# Fitting a minibinder to a mixed polar and hydrophobic surface

How can a small protein cover hydrophobic side chains when charged residues and exposed backbone lie right beside them? Burying nonpolar surface is generally favorable, but each polar group that loses its water needs a new partner. This is the problem posed by a largely helical site on 4-hydroxy-3-methylbut-2-enyl diphosphate reductase from the Terrabacteria group.

Target sequence: MIVEDIRPRGFCKGVHFAIEKVKEVLKSDAYPKPVYVLGFIVHNKYVVDELSELGAITLDDKNKSRLELVDEIDSGTIVISAHGTPIDVIDKIKNKNITLVDATCQDVYTTHDLIKAYLKNSYNVIYIGKKNHPETNASLSLGDHVYLLENPEDVEDLKIKEPIFVTNQTTFSIKDIFNIHQALKKKYNDIIITEEICNATRIRQNAIIKANEDADLCYIVGDPRSNNSKNLAKISENFTQTKTFLIQSLKDINVSDLKGVKKVTVSSGASTPEYLTKEVVSFLKSYASDN

Starting minibinder, 93 residues: NEEEKEEYIKYLKRQAKKFRKKVKEKAKENGTSEEEEKKKILLKIKISDTSEIEKKLEGKSAEEVLEILYEKYKNEPWLVVAIYVALKYLVFR

Co-folded model of the target and the binder:
């Protein structure tokens, strides 16, 4: 059995930065305690659990807004997540006696700067993203003329005036972005579509497509709540016609699925710790040796 | 260059072969027609608004199609678009 460790994979620079920032805050006496993280720092259970073991308190409640969660904090440090945070939430934090630490991905801020610049020049902005995702919510908060679009089918009914600027969530499906761009170009003449800001999703998807050309089985290591990990698994299954499992760790591997497999590939999402993926690759290589 | 073109075209041909095999396997497994399975696959990978390129491919040989796709999509960062159009013309047409 051949085992291919697909590259590039795993943590992007933005995720690595966010995790190291939280660890730095937890280790330093310069930051008042308790140390809170507003929402999940990234969508990976093992990362969240590791930071909790180090003393971080994740502020997340399905029944409370981020504004309500911030209201409950009287002192300490709040770290805002890699995905970005709505403006009104940031302003509330700044008006309290709480230390704010910003772990937002630079590519997210590059997107926000473009949105703000085009809004200032009287453009309407279309943001392509997943409804209710933290990154989407942060981008939509930048103004009343930022409009969410998830699907190419939704373009037909749009009543947005030109001129239009279009940008997208960093982890959105490359297929859906392309389809939406084509639909928008058909409908509108005075439209500007952003250049690619973050390539992490595209290069990982393309690596999977190429590696799975002759693969019998593919493992994507990632949290099922991770949009980027789910999209990698979808691309693997639908575009490469390769049986694909989205697994959180080595524990999710059923060795009976390896019988008769001549080539297995492994990749991982941009929020997946390196060690989880390495354990999967090492196990599969050991299994291959025994055959 | 000419080597990059040949490898790109070989890749698309191999993708077409893989999808033809998969269609046959799914039809046997599900007790369905190959046409039903082709439709299911195309729906899952659908790329909208390829009508302009599809017009240019009308009446072309398989080799001509592959050359047109290489020239159109060789610099395309979205590899999924090239695969979709190739499959539609070489496997599912």

All structures and binding outcomes here are computed predictions, not laboratory measurements. Each candidate makes one substitution in the template, the best design so far, and is judged against it.

## Trp78 to Phe

Q: Is changing Trp78 to Phe likely to harm binding?

A: No, it is predicted to be neutral, and the template stays. From a binder loop, Trp78 rests against the target's Ile174, Phe178 and Arg202. Phe loses touch with Phe178 but keeps the others, suggesting that a smaller aromatic ring suffices.

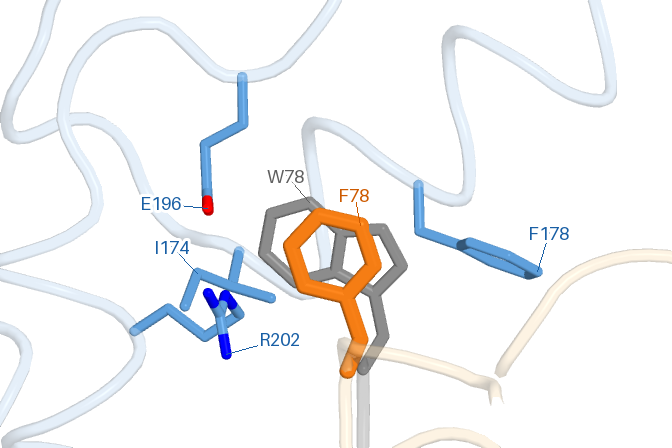
Trp78 to Phe, with the old side chain gray, the new one orange, and target residues Ile174, Phe178, Glu196 and Arg202 blue. The close-ups each come from a single predicted structure, whose polar contacts are dashed; the text counts only contacts that most of the models share.

## Lys46 to Tyr

Q: If we switch Lys46 to Tyr, does the binder hold on any differently?

A: Yes, its predicted hold weakens, so Lys stays. This loop residue hydrogen-bonds through its backbone to the target's Asn179. The Tyr candidate cannot be placed reliably on the target, which leaves the cause open.

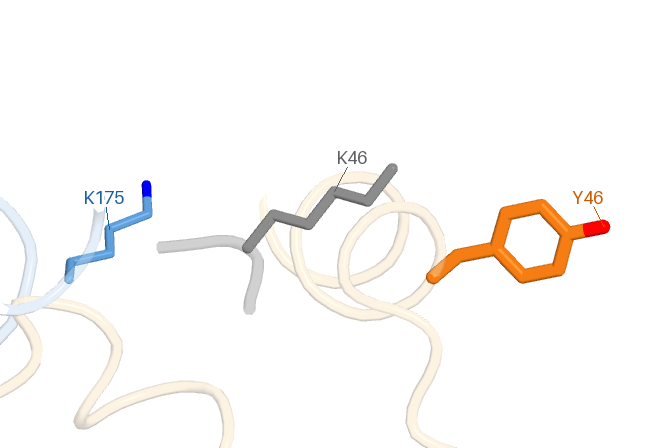
Lys46 to Tyr, overlaid on the template's pose, with target Lys175.

## Phe19 to Thr

Q: Is there any binding penalty from Phe19 to Thr?

A: None; the prediction is a bonus, and this candidate becomes the template. In helix 1, Phe19 touches the target's Phe239 and Gln241, whereas Thr touches only Gln241. Binder Ile41 now reaches Gln241 too, and binder Lys18 shifts a hydrogen bond from the backbone of target Glu213 to that of Ala215. The smaller side chain may let its neighbors settle more comfortably.

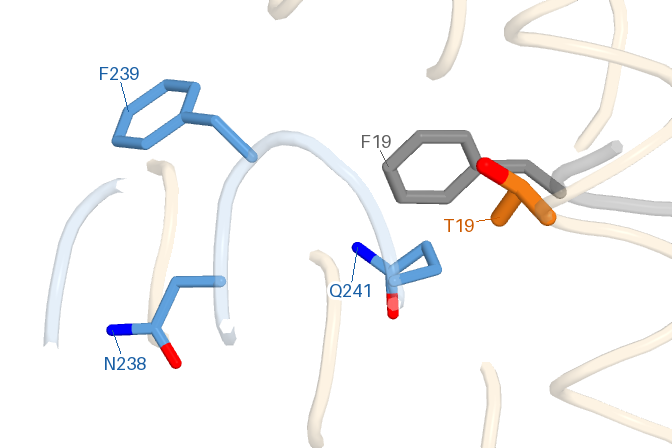
Phe19 to Thr, with target Asn238, Phe239 and Gln241.

## Tyr11 to Met

Q: Would Tyr11 to Met disrupt binding?

A: No, it enhances modelled binding and is carried forward. Tyr11, in helix 1, hydrogen-bonds to the backbone of target Ile209 and leans on Glu213. Met only grazes Glu213, but the binder's Gln15 takes over the bond to Ile209. That backbone may be better served from position 15.

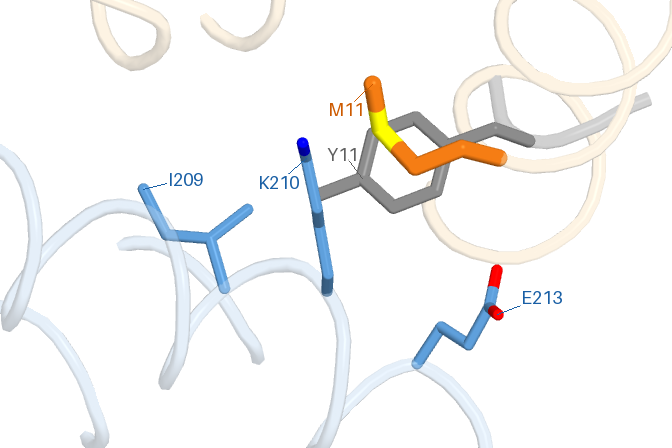
Tyr11 to Met, with target Ile209, Lys210 and Glu213.

## Glu76 to Ser

Q: What is the verdict on Glu76 to Ser: a help, a hindrance, or neither?

A: Neither, by prediction, so Glu remains. This loop position makes no lasting target contact with either side chain. Binder Val80 gains contact with target Lys175, while binder Pro77 and Leu79 lose their links to target Asn206 and Lys210, respectively. These shifts may cancel out.

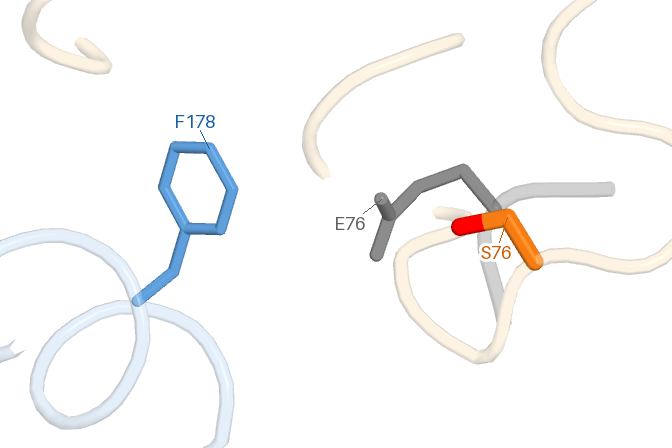
Glu76 to Ser, with target Phe178.

## Asp49 to Leu

Q: How would you characterize the outcome of Asp49 to Leu?

A: Predicted binding is essentially unchanged, and the template stands. Asp49 lies in a loop against the target's Gln182 and Lys186, while Leu merely brushes Lys186. Neither the negative charge nor this packing appears essential.

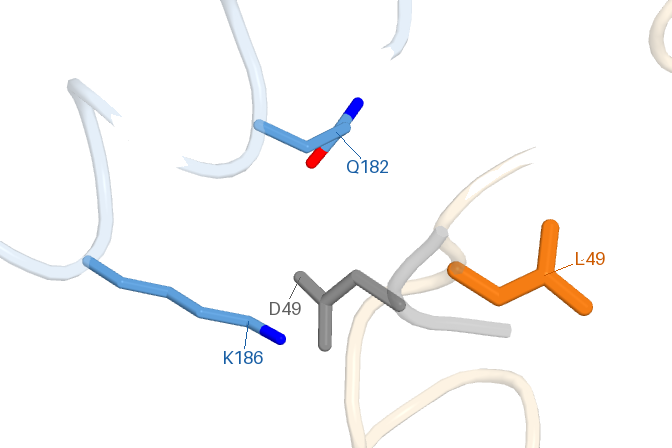
Asp49 to Leu, with target Gln182 and Lys186.

## Lys18 to Thr

Q: Is Lys18 to Thr likely to be harmful to binding?

A: Yes, it is predicted to be harmful, so Lys is kept. From helix 1, Lys18 hydrogen-bonds to target Thr242 and to the backbone of Asn212, Ala215 and Thr240. Thr bonds to the backbone of target Glu213 instead, and binder Lys22 picks up Thr240 and Thr242. Binder Lys44 and Ile45 also lose contact with target Asn238. A short hydroxyl side chain probably cannot replace a long amine that serves several oxygens at once.

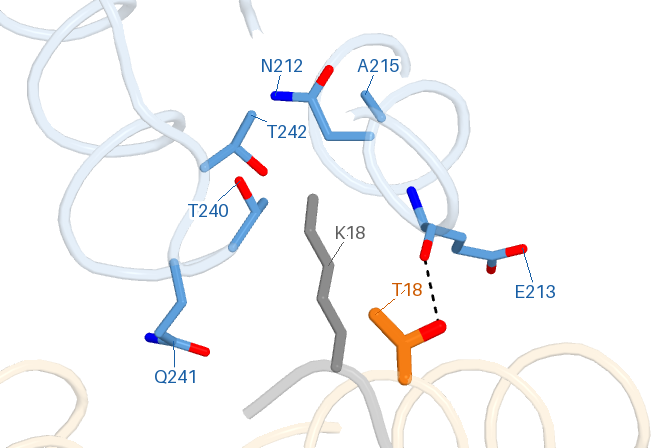
Lys18 to Thr, with target Asn212, Glu213, Ala215, Thr240, Gln241 and Thr242.

## Lys46 to Tyr, alongside Met11 and Thr19

Q: If we put Lys46 to Tyr into the present template, does the binder's grip change?

A: Yes, the predicted grip is far weaker, and Lys again stays. The template has its backbone bond to target Asn179, while the candidate has no dependable bound arrangement. Tyr could form the same backbone bond, so that contact alone does not explain the loss.

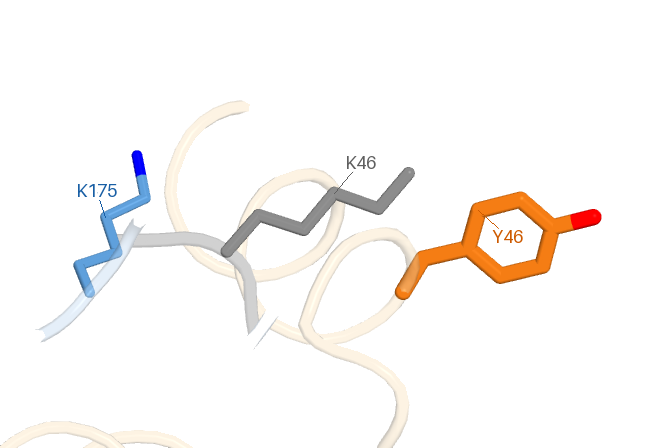
Lys46 to Tyr, overlaid on the present template's pose, with target Lys175.

## Ile45 to Trp

Q: Does Ile45 to Trp carry a binding penalty?

A: Yes, a penalty is predicted, and Ile is retained. In helix 2, Ile45 sits against the target's Asn238 and Phe239. Trp keeps both and adds Lys175, Lys234 and Ile235. Touching more need not mean fitting better: the bulky ring may crowd the site or shield the lysines from water.

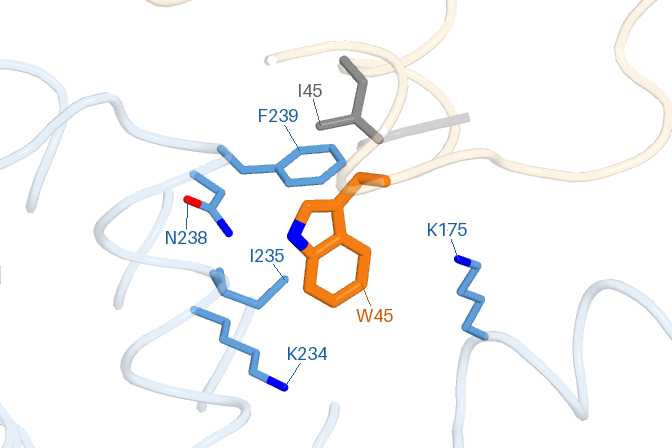
Ile45 to Trp, with target Lys175, Lys234, Ile235, Asn238 and Phe239.

## Asp49 to Asn

Q: Would Asp49 to Asn disturb binding?

A: No, modelled binding looks undisturbed, and Asp remains. The neutral amide gains a hydrogen bond to target Gln182 but leaves Lys186. As with Leu, this loop position seems tolerant of losing its charge.

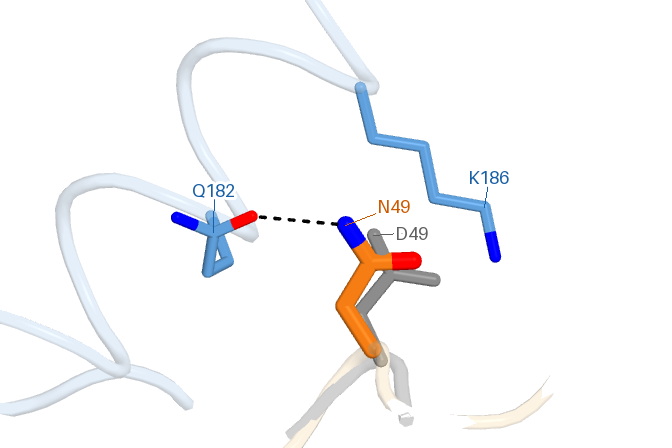
Asp49 to Asn, with target Gln182 and Lys186.

## Arg14 to Phe

Q: Is Arg14 to Phe a help, a hindrance, or neither?

A: A predicted hindrance, so it is set aside. Arg14, in helix 1, lies along target Glu213 and forms a salt bridge with it. Phe keeps the contact but offers the carboxylate no opposite charge, which probably accounts for the loss.

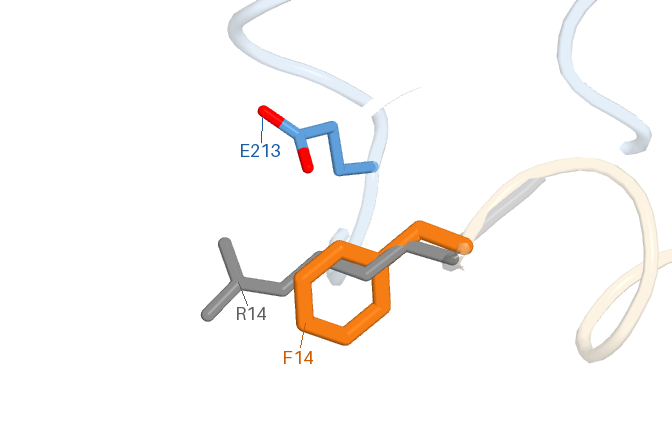
Arg14 to Phe, with target Glu213.

## Gln15 to Leu

Q: What is the binding outcome of Gln15 to Leu?

A: Predicted binding improves, and Leu enters the template. This helix 1 position gives up its hydrogen bond to the backbone of target Ile209, keeps touching Glu213 and now meets Thr240. Binder Arg14 also gains a salt bridge to target Asp214. The added packing and charge pairing may outweigh the lost bond.

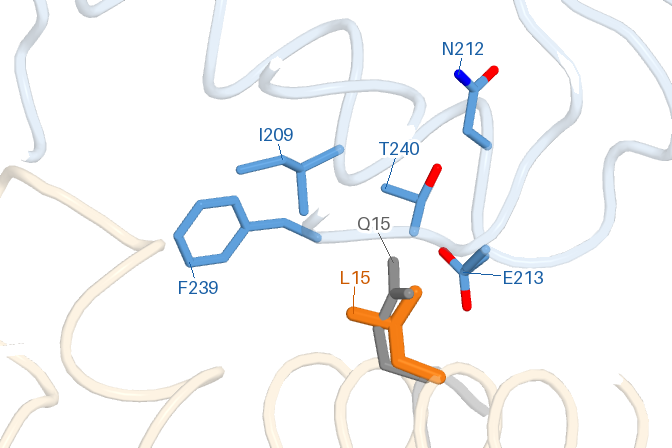
Gln15 to Leu, with target Ile209, Asn212, Glu213, Phe239 and Thr240.

## Ser48 to Gly

Q: Is Ser48 to Gly likely to hurt binding?

A: No, the computed effect is neutral, and Ser stays. Both residues hydrogen-bond to target Asn179 through the loop's backbone, which plausibly makes the side chain dispensable.

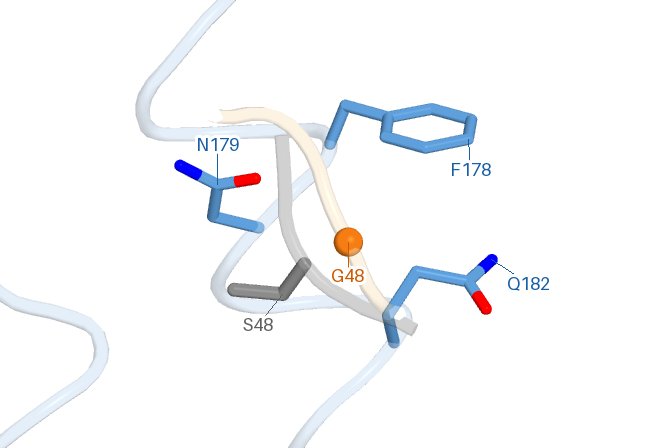
Ser48 to Gly, with target Phe178, Asn179 and Gln182.

## Arg14 to Glu

Q: If we change Arg14 to Glu, does the binder hold the target differently?

A: Yes, its predicted hold drops sharply, so Arg is kept. Glu still touches target Glu213, but the salt bridges to Glu213 and Asp214 vanish. Farther off, binder Pro77, Trp78 and Leu79 lose contacts with target Asn206, Arg202 and Lys210, respectively. Whereas Phe only removes an attraction, Glu probably adds repulsion that unsettles the wider interface.

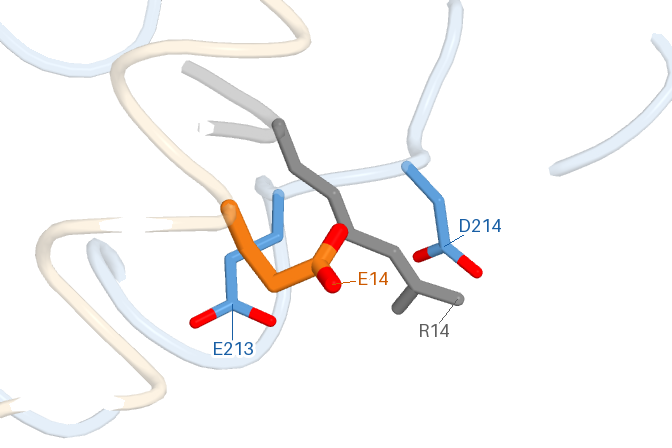
Arg14 to Glu, with target Glu213 and Asp214.

## Leu87 to Phe

Q: Any binding penalty from Leu87 to Phe?

A: None is predicted, and no bonus either, so the template stands. From helix 5, both side chains only skim target Phe239. The position seems too peripheral for the larger ring to matter.

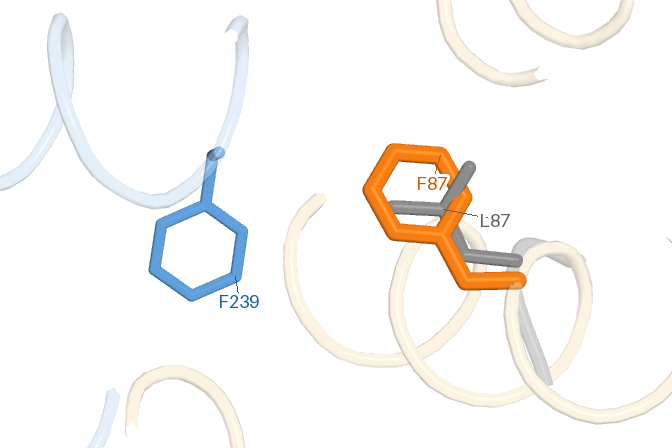
Leu87 to Phe, with target Phe239.

## Val80 to Leu

Q: Would Val80 to Leu interfere with binding?

A: No, computed binding is about the same, and Val remains. In helix 5, Val80 touches target Phe239, and Leu extends to Ile174, Lys175 and Ile235 as well. There appears to be room for a longer aliphatic side chain, though the contacts do not reveal why it earns nothing.

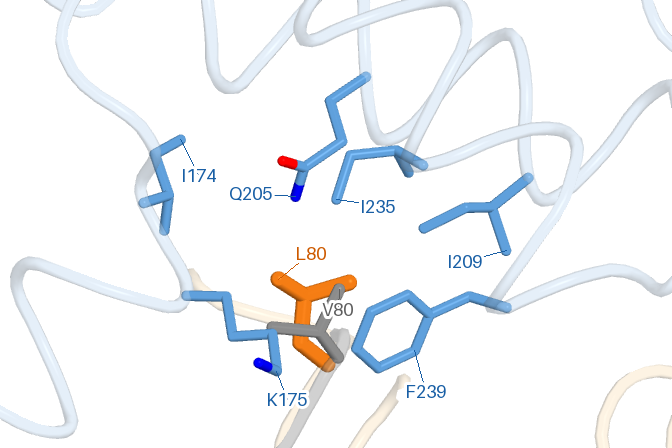
Val80 to Leu, with target Ile174, Lys175, Gln205, Ile209, Ile235 and Phe239.

## Leu15 to His

Q: What is your verdict on Leu15 to His: help, hindrance, or neither?

A: A predicted help, and this candidate becomes the template. His keeps the contacts with target Glu213 and Thr240, rests against Ile209 and restores the hydrogen bond to its backbone. Binder Val80 also gains target Ile209 and Ile235. The imidazole ring seems to combine the hydrogen bonding of Gln with the packing of Leu.

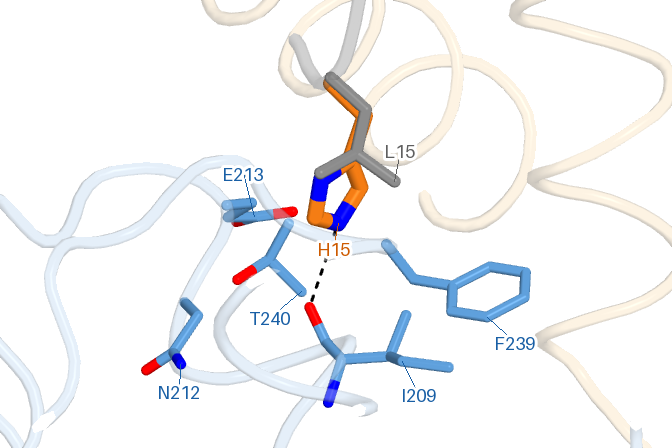
Leu15 to His, with target Ile209, Asn212, Glu213, Phe239 and Thr240.

## The resulting design

The best design overall carries Tyr11 to Met, Gln15 to His (by way of Leu) and Phe19 to Thr. It is predicted to bind far better than the start, and its interface is modelled with confidence.

Final sequence: NEEEKEEYIKMLKRHAKKTRKKVKEKAKENGTSEEEEKKKILLKIKISDTSEIEKKLEGKSAEEVLEILYEKYKNEPWLVVAIYVALKYLVFR

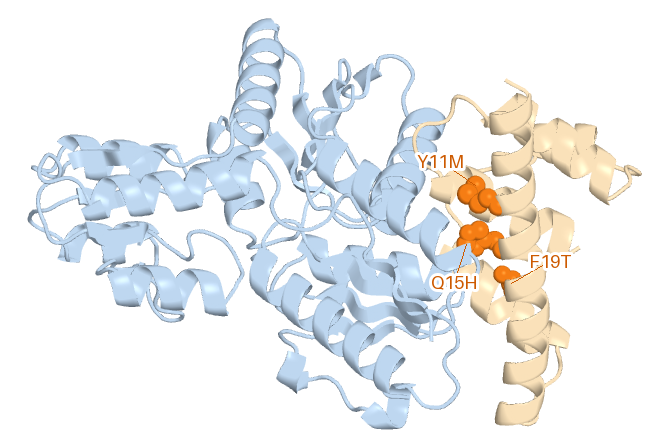
The whole final complex, with the target pale blue, the binder pale orange and the side chains that differ from the start as orange spheres.

## What this target wants from a binder

Along binder helix 1, the predictions favor well-placed polar groups: a positive Arg14 facing target Glu213, a long Lys18 donating hydrogen bonds to the target's backbone, and a His15 that both packs and bonds at target Ile209. Beside them, Met11 and Thr19 are preferred to the original aromatic rings.

The modelled hydrophobic contact comes from binder Ile45, Ile47, Trp78, Leu79, Val80, Val81 and Ile83, which together cover target Phe178, Ile209 and Phe239. Either aromatic tried suits binder position 78, and either aliphatic suits position 80. Positions 48, 49, 76 and 87 also tolerate the substitutions tried.

In the binder, the predictions argue against removing or, above all, reversing the charge at 14, shortening Lys18, enlarging Ile45 to Trp, and placing Tyr at 46. They favor side chains matched to the site in charge and reach over those that simply touch more of it.